# Designing a nanobody against a PqqD family protein

The target is a PqqD family protein from Siccirubricoccus.

Target sequence: MSCPTGHYSQMPGLRLRPVRELGVCVVFAPAEARLFRLNAQSWLALELCRGGTTAAALRKAWREVVTSDDAEERLRVALDLLLANRLLHHEPAPAEAPMTAAS

Starting nanobody, numbered sequentially along the chain: QVQLQESGGGLVQAGGSLRVSCAASGRTLSDYNMAWFRQAPGKEREFLAAMVLPALTEYGDSVRGRFTISRDYAKNSVDLQLDGLRPEDTAVYYCAAQDKDSLRIGARDMDYWGQGTQVTVSS

Predicted starting complex, target first:
């Protein structure tokens, strides 16, 4: 399954503390008052969203690094984890509104 | 199966210092992320400091620069040095532990808790 369209960005105020020799990143999220221990794939997904990105640009950048056949599923899993833990914000693409002119 | 016990709390005047200690038994601390929290009456538990294996420390914004977390492997303990204490630091101080590979390290994510030690700071 591909990731939802729209725009992804890191939540503000995150402090990323890489531990490169272990392939993990410890992230402090002040708004959540929590630390998060991210594996390499979730860390990559979070880094690719630095400064904000579109879903299309994110998928392209991801595929340049993650070349396995399940790359799209791995990205979806990483994004779901980051969104559920409020490390990312997702602004959905504008949908065609089914609204009537009377609105 | 780790059991935690805090000690070192007490009454201190503003500007003073205390060292609270969290002794672990049942298991060595080498397998756990450790954190300190505090809770004042009527407030939610507040994150103070964490030691995330293998060697990363992090602090809550309200205590950064005043509190220092450290580990004593010989005593199997994690200590929190409390400097520059203020009356608003008055609280029960709790240590807590979780598996070192846990995704989240916060008050709702810890597996094991000590009983707490009271710190009271007078003006």
């Amino acid at each position: 399954m591909s990731c939802p369209t729209g725009h992804y960005s890191q939540m503000p105020g995150l402090r990323l503390r890489p531990v490169r020799e272990l392939g993990v990143c410890v992230v402090f999220a002040p708004a959540e008052a929590r630390l998060f221990r991210l594996n390499a794939q979730s860390w990559l997904a979070l880094e690719l969203c630095r400064g904000g990105t579109t879903a299309a640009a994110l998928r392209k950048a991801w595929r340049e690094v993650v070349t396995s056949d399940d790359a799209e599923e791995r990205l979806r899993v990483a994004l779901d984890l980051l969104l559920a833990n409020r490390l990312l914000h997702h602004e959905p693409a504008p949908a065609e509104a089914p609204m009537t002119a009377a609105s | 199966q780790v059991q935690l016990q805090e000690s070192g709390g007490g009454l201190v005047q503003a500007g003073g210092s205390l060292r609270v200690s969290c002794a672990a038994s049942g298991r060595t601390l080498s397998d756990y992320n450790m954190a300190w929290f505090r809770q004042a009456p009527g407030k939610e538990r507040e994150f103070l400091a964490a030691m995330v294996l293998p060697a990363l420390t992090e602090y809550g914004d309200s205590v950064r620069g005043r509190f220092t977390i450290s580990r004593d492997y010989a005593k199997n303990s994690v200590d929190l040095q409390l400097d520059g204490l203020r009356p608003e630091d008055t609280a029960v101080y709790y240590c807590a532990a979780q598996d070192k590979d846990s995704l989240r390290i916060g008050a709702r994510d810890m597996d094991y808790w000590g009983q707490g030690t009271q710190v009271t700071v007078s003006s």

Every structure here, and every gain, loss or tie, is computed rather than measured.

## CDR3 and the target's R34–R37 strand

How does the starting nanobody respond to D101G+I105K in CDR3?

Result: Predicted binding is far weaker. Originally, binder D101 forms a salt bridge with target R37, while binder I105 lies against target L35 and pairs with its backbone. The variant cannot be placed reliably on the target. Losing the salt bridge or putting a charge beside a hydrophobic residue could be responsible, and the trial does not separate them.

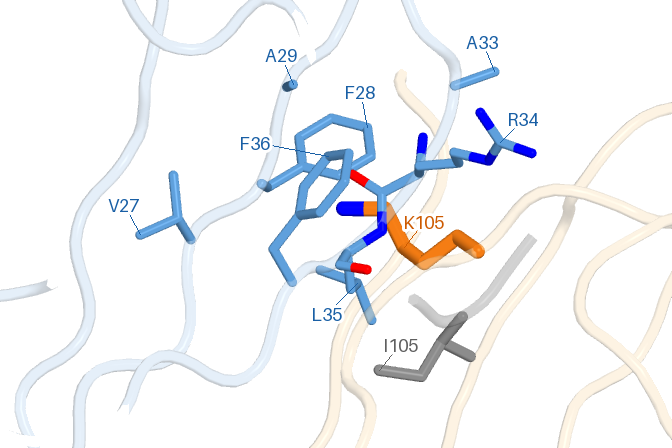
I105K, with the variant laid onto the earlier pose, shows the old side chain in gray, the new one in orange and target residues including F28, L35 and F36 in blue. Here and below, any dashes link polar atoms that lie close in one sampled model; some don't hold up in repeat predictions, and the text doesn't count them.

What happens when R104G removes a neighboring binder side chain?

Result: The variant ranks lower than the start. Arginine rests on target F36 and hydrogen-bonds to target N85, whereas glycine only grazes the strand. Binder L103 also loses its backbone bond to target R37, perhaps because glycine loosens the loop. Some new CDR2 packing does not compensate.

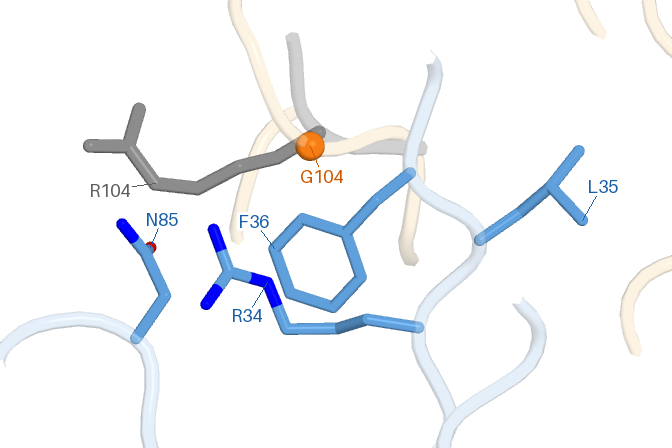
R104G is shown with target R34, L35, F36 and N85.

What does D109Y, an aromatic ring in place of an acid, do to the binder?

Result: It underperforms in silico by a wide margin. Binder D109 forms a salt bridge with target R34, and with tyrosine no dependable pose emerges. The negative charge probably helps anchor CDR3.

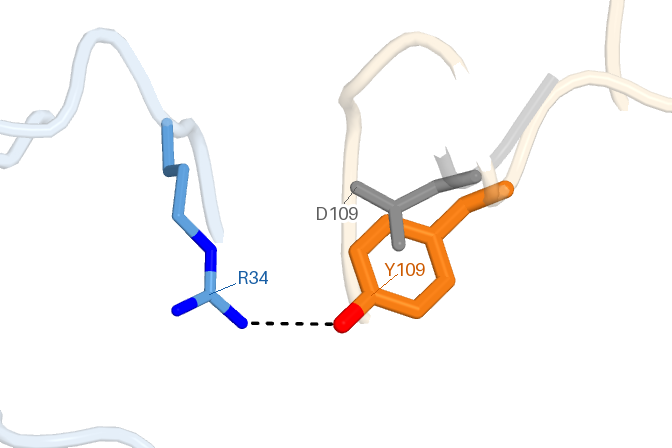
D109Y is shown with target R34.

How does A107P, further back in the binder's CDR3, fare?

Result: Predicted binding is weaker. Alanine has no consistent target contact, and proline only brushes target A33. These contacts do not explain the loss, though proline may restrict the loop unfavorably.

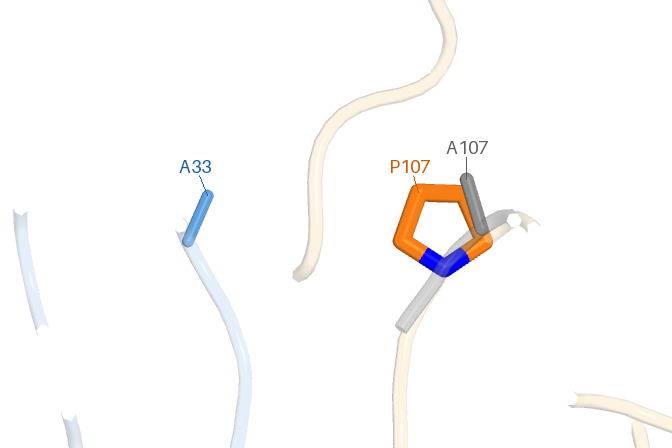
A107P appears beside target A33.

What if the binder takes the aromatic mutation R104F?

Result: This ranks lower, so the start remains the current lead. Phenylalanine lies against target R34, F36 and N85 but cannot make arginine's hydrogen bond to N85. Packing alone seems insufficient here.

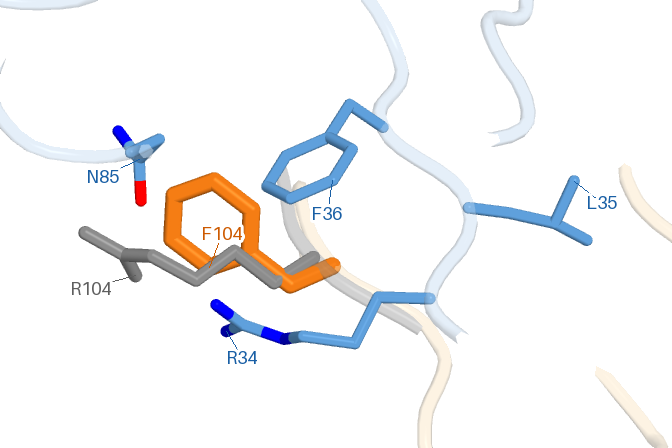
R104F is drawn among target R34, L35, F36 and N85.

## CDR2 and CDR3 across the target's surface

What follows when Y59S shrinks a side chain in the binder's CDR2?

Result: Predicted binding is stronger, and the variant becomes the current lead. Tyrosine only skims target R15 and F28, while S59 hydrogen-bonds through its backbone to R15. Binder L53 gains packing against target V19, as does binder R64 against target R15. Since the new bond uses the backbone, serine may act indirectly by letting this segment settle.

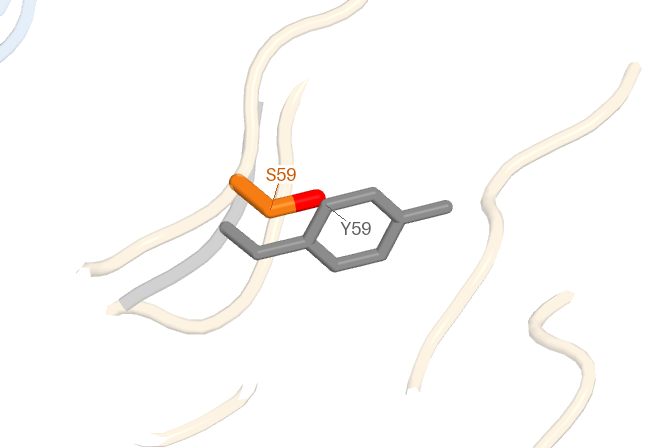
Y59S is shown with no target residue close enough to draw.

How does the current lead respond to V52Y+R104F?

Result: The pair ranks far lower. In the lead, binder V52 sits against target V26, and binder R104 contacts target R34, F36 and N85. The variant has no reliable pose. R104F alone cost less on the starting design, which suggests that the bulky tyrosine adds to the damage, although V52Y is not tested alone.

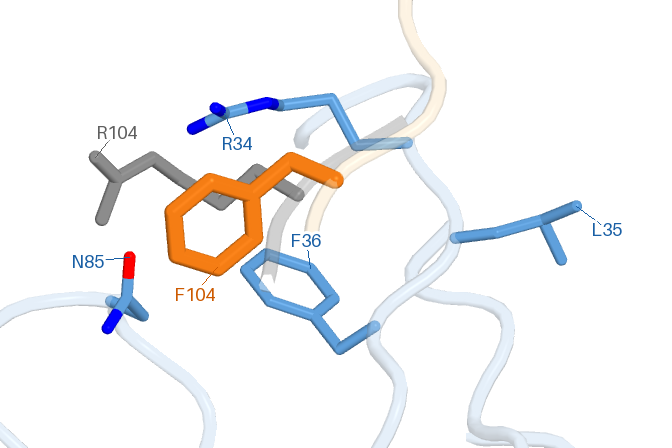
R104F from this pair is shown with target R34, L35, F36 and N85.

Does replacing a CDR2 proline through P54V matter?

Result: Predicted binding is about the same, and the mutation is not kept. Neither residue holds a steady target contact in this comparison, which fits the tie.

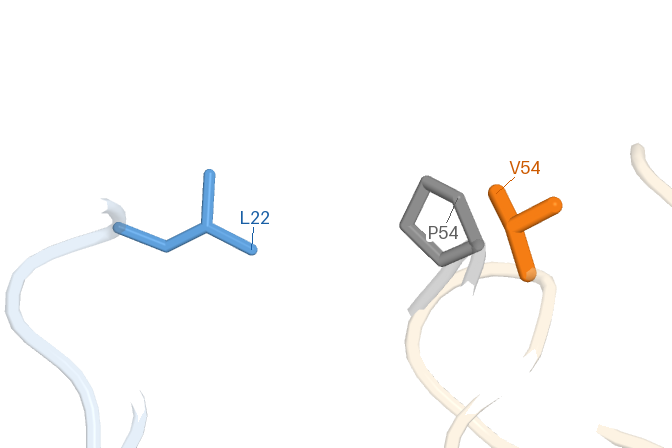
P54V appears near target L22.

What about D109E, which lengthens the binder's acidic side chain?

Result: It underperforms the current lead in silico. Glutamate keeps the salt bridge to target R34 and adds packing there. Elsewhere, binder D101 gains a salt bridge to target R37, but binder L103 loses its packing on target F36. The extra length may shift the loop, so reach appears to matter alongside charge.

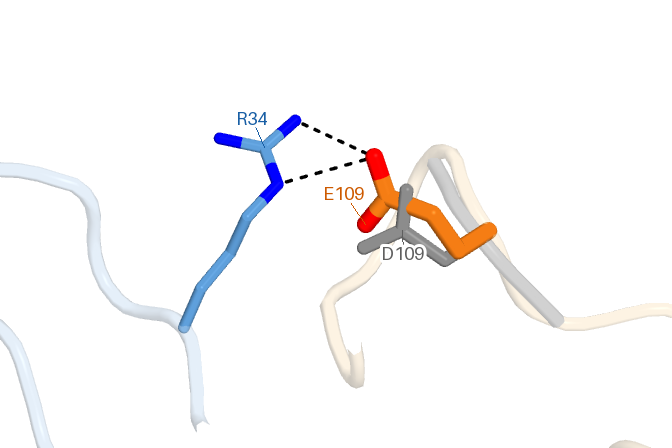
D109E is shown with target R34.

How does L103F, from leucine to an aromatic ring in CDR3, turn out?

Result: It outperforms the current lead in silico and is carried forward with Y59S. Leucine packs against target F36, while phenylalanine also reaches target R37, L38, L81 and N85 and preserves the backbone bond to R37. The larger ring plausibly fills a mostly hydrophobic patch between strand and helix. Elsewhere, binder D61 meets target P30 and binder D101 bridges to target R37, while binder L53 leaves target V19 and L22.

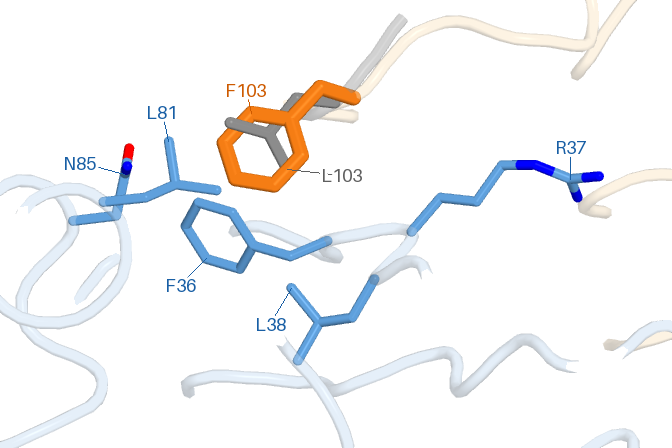
L103F is drawn with target F36, R37, L38, L81 and N85.

## Around the three CDR loops

What does T28S do in the binder's CDR1?

Result: The ranking is essentially unchanged, and the lead stays. Neither threonine nor serine makes lasting contact with the target.

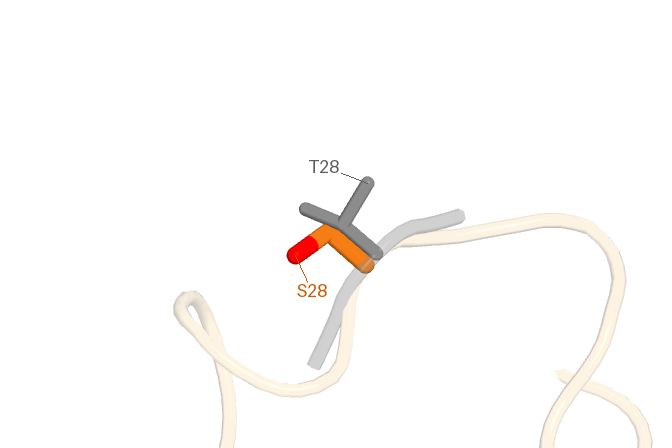
T28S is shown with no target residue within drawing range.

What happens when R104K exchanges one basic binder residue for another?

Result: Predicted binding is comparable, and arginine stays. Lysine retains both the packing on target R34 and F36 and the hydrogen bond to target N85. The close approach of like charges at R34 disappears without evident benefit. Either long, positive side chain seems to serve.

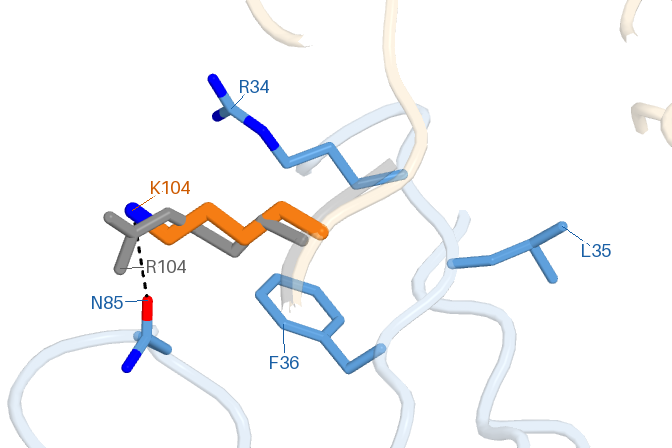
R104K appears among target R34, L35, F36 and N85.

How does the binder fare with the longer side chain of A50M?

Result: It ranks far lower. Alanine scarcely reaches target L35, whereas methionine packs against it. That added contact does not explain the drop, but methionine may crowd a space suited to a small residue.

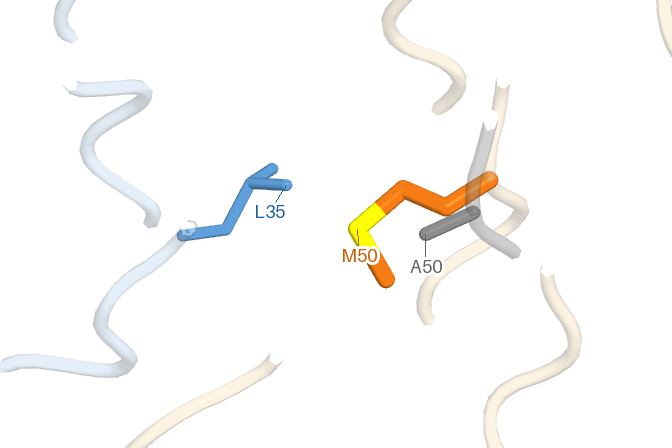
A50M is shown beside target L35.

What comes of L56V+D99P, which alters CDR2 and CDR3 together?

Result: Predicted binding is stronger, and both mutations join the current lead. Binder V56 touches target R17 and V26 as leucine did, and binder position 99 has no stable contact before or after. Binder P54 gains packing on target V19, while binder R64 approaches the like charge of target R17. Binder T57 loses its backbone bond to target R17, and binder D61 and D101 lose their respective contacts with target P30 and R37. The contacts leave the gain unexplained. Proline might stiffen CDR3 helpfully, but neither mutation can be credited alone.

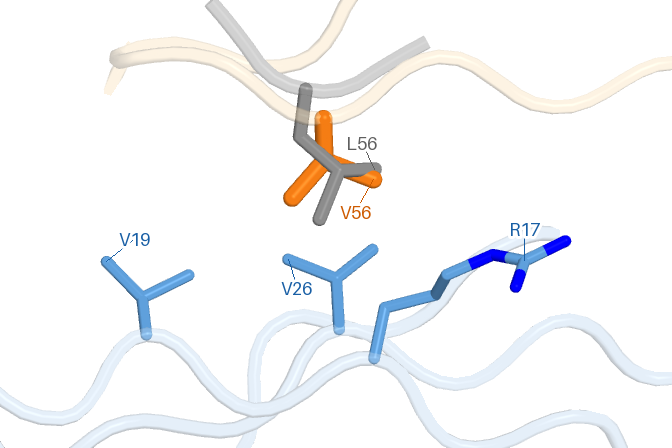
L56V is drawn with target R17, V19 and V26.

## The CDR2 and CDR3 contact patches

What if S59Y restores the binder's original tyrosine?

Result: The designs rank about level, and serine stays. Both residues now make the backbone hydrogen bond to target R15, so serine's earlier advantage seems to depend on the surrounding sequence.

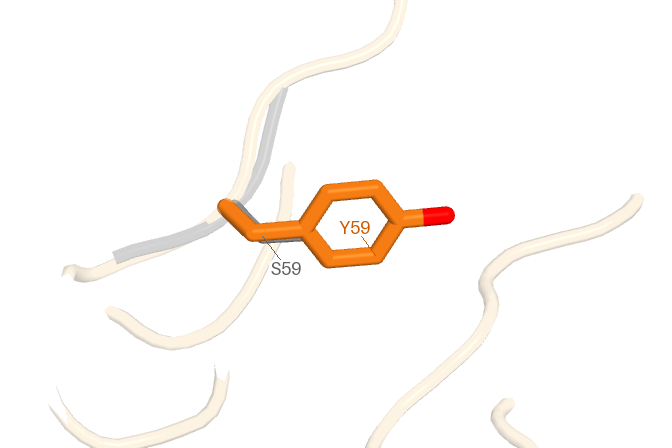
S59Y is shown with no target residue near enough to include.

How does S102H+R104Q in CDR3 compare with the current lead?

Result: It underperforms in silico. Binder position 102 only grazes target R37 either way. Binder Q104 keeps the packing on target R34 and F36 and the bond to target N85, and a little packing is gained elsewhere, so the contacts offer no clear cause. A preference for positive charge at 104 would fit the earlier trials, but histidine could also be responsible.

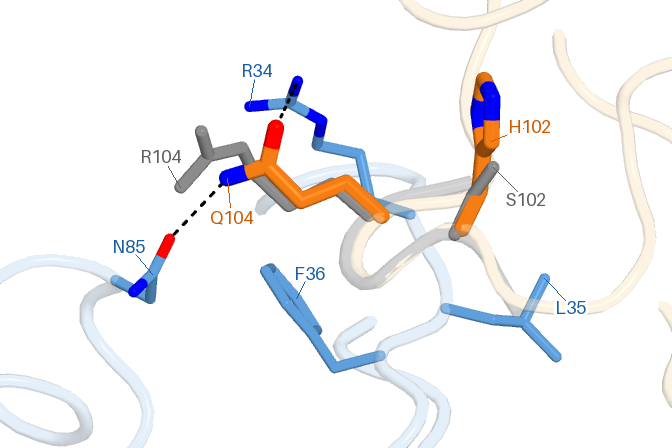
S102H+R104Q is shown with target R34, L35, F36 and N85.

What is the effect of V52L+S59E in CDR2?

Result: Predicted binding is much weaker. Binder position 52 gives up its packing on target V26 for a faint touch on target L35, and binder V56 no longer rests on target R17. Binder E59 keeps the backbone bond to target R15. As with V52Y, a larger residue at 52 may fit poorly, though a second mutation again clouds the inference.

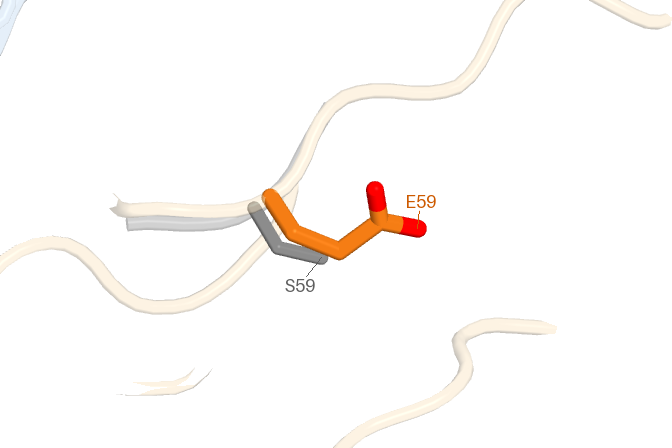
S59E appears with no target residue close enough to draw.

What happens when T57V swaps a binder hydroxyl for a methyl group?

Result: The variant ranks lower. Threonine lightly touches target R17, whereas valine packs against target L35, and binder R64 is no longer close to R17. Neither change explains the loss, though the hydroxyl may help support the shape of CDR2.

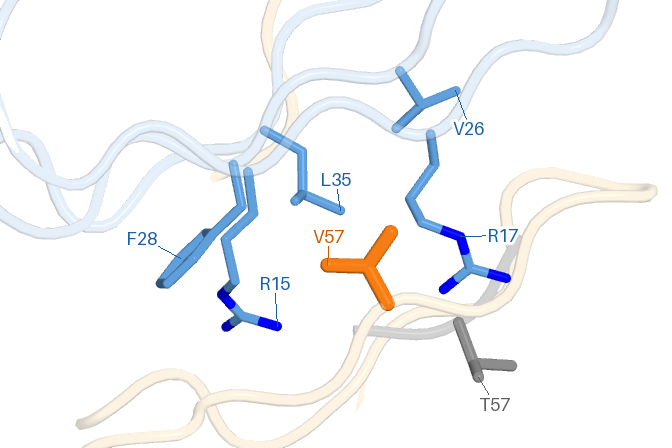
T57V is drawn with target R15, R17, V26, F28 and L35.

How does the binder respond to R104N+D109Y?

Result: It underperforms heavily in silico. Binder N104 still touches target F36 but loses the packing on target R34 and the bond to target N85. Binder Y109 only brushes R34, leaving no salt bridge. A new backbone bond from binder K100 to target R37 does not make up the difference. The outcome echoes D109Y alone, so asparagine's share is unknown.

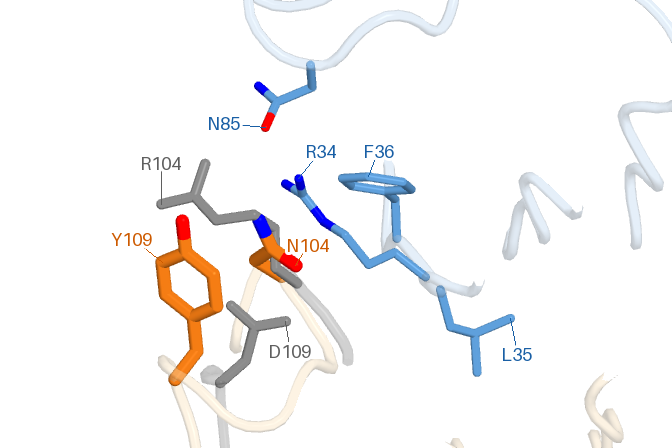
R104N+D109Y is shown with target R34, L35, F36 and N85.

## The whole interface

The best design carries L56V+Y59S+D99P+L103F. It ranks far higher than the start, and its interface is predicted with confidence.

Final sequence: QVQLQESGGGLVQAGGSLRVSCAASGRTLSDYNMAWFRQAPGKEREFLAAMVLPAVTESGDSVRGRFTISRDYAKNSVDLQLDGLRPEDTAVYYCAAQPKDSFRIGARDMDYWGQGTQVTVSS

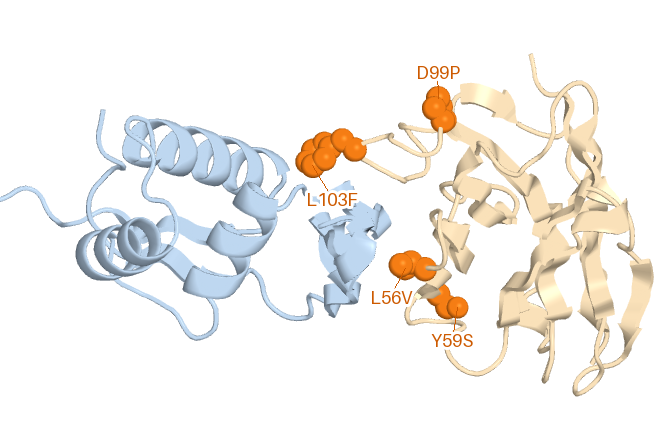
The final complex shows the target in pale blue and the binder in pale orange, with side chains that differ from the start as orange spheres.

The predictions favor a CDR3 that pairs with the target's strand, backbone to backbone, through binder F103 with target R37 and binder I105 with target L35. They prefer an aromatic ring at 103, against target F36, L38 and L81. At binder 104 they favor arginine or lysine, which can cover target F36 and hydrogen-bond to target N85, and at binder 109 the short acid aspartate, facing target R34.

In the adjoining patch, the favored design meets target R15 and R17 with the acidic binder E58, supported at R15 by binder D61 and the backbone of binder 59. Hydrophobic binder F47, V52, P54 and V56 cover target V19, L22, V26, F28 and L35. Binder F47, E58 and D61 are never mutated, so their roles rest on modelled contacts alone.

The predictions argue against lengthening or neutralizing binder D109, and against glycine or phenylalanine at 104, proline at 107, valine at 57 and methionine at 50. Paired mutations also suggest, less firmly, avoiding extra bulk at binder 52 and keeping binder 105 hydrophobic.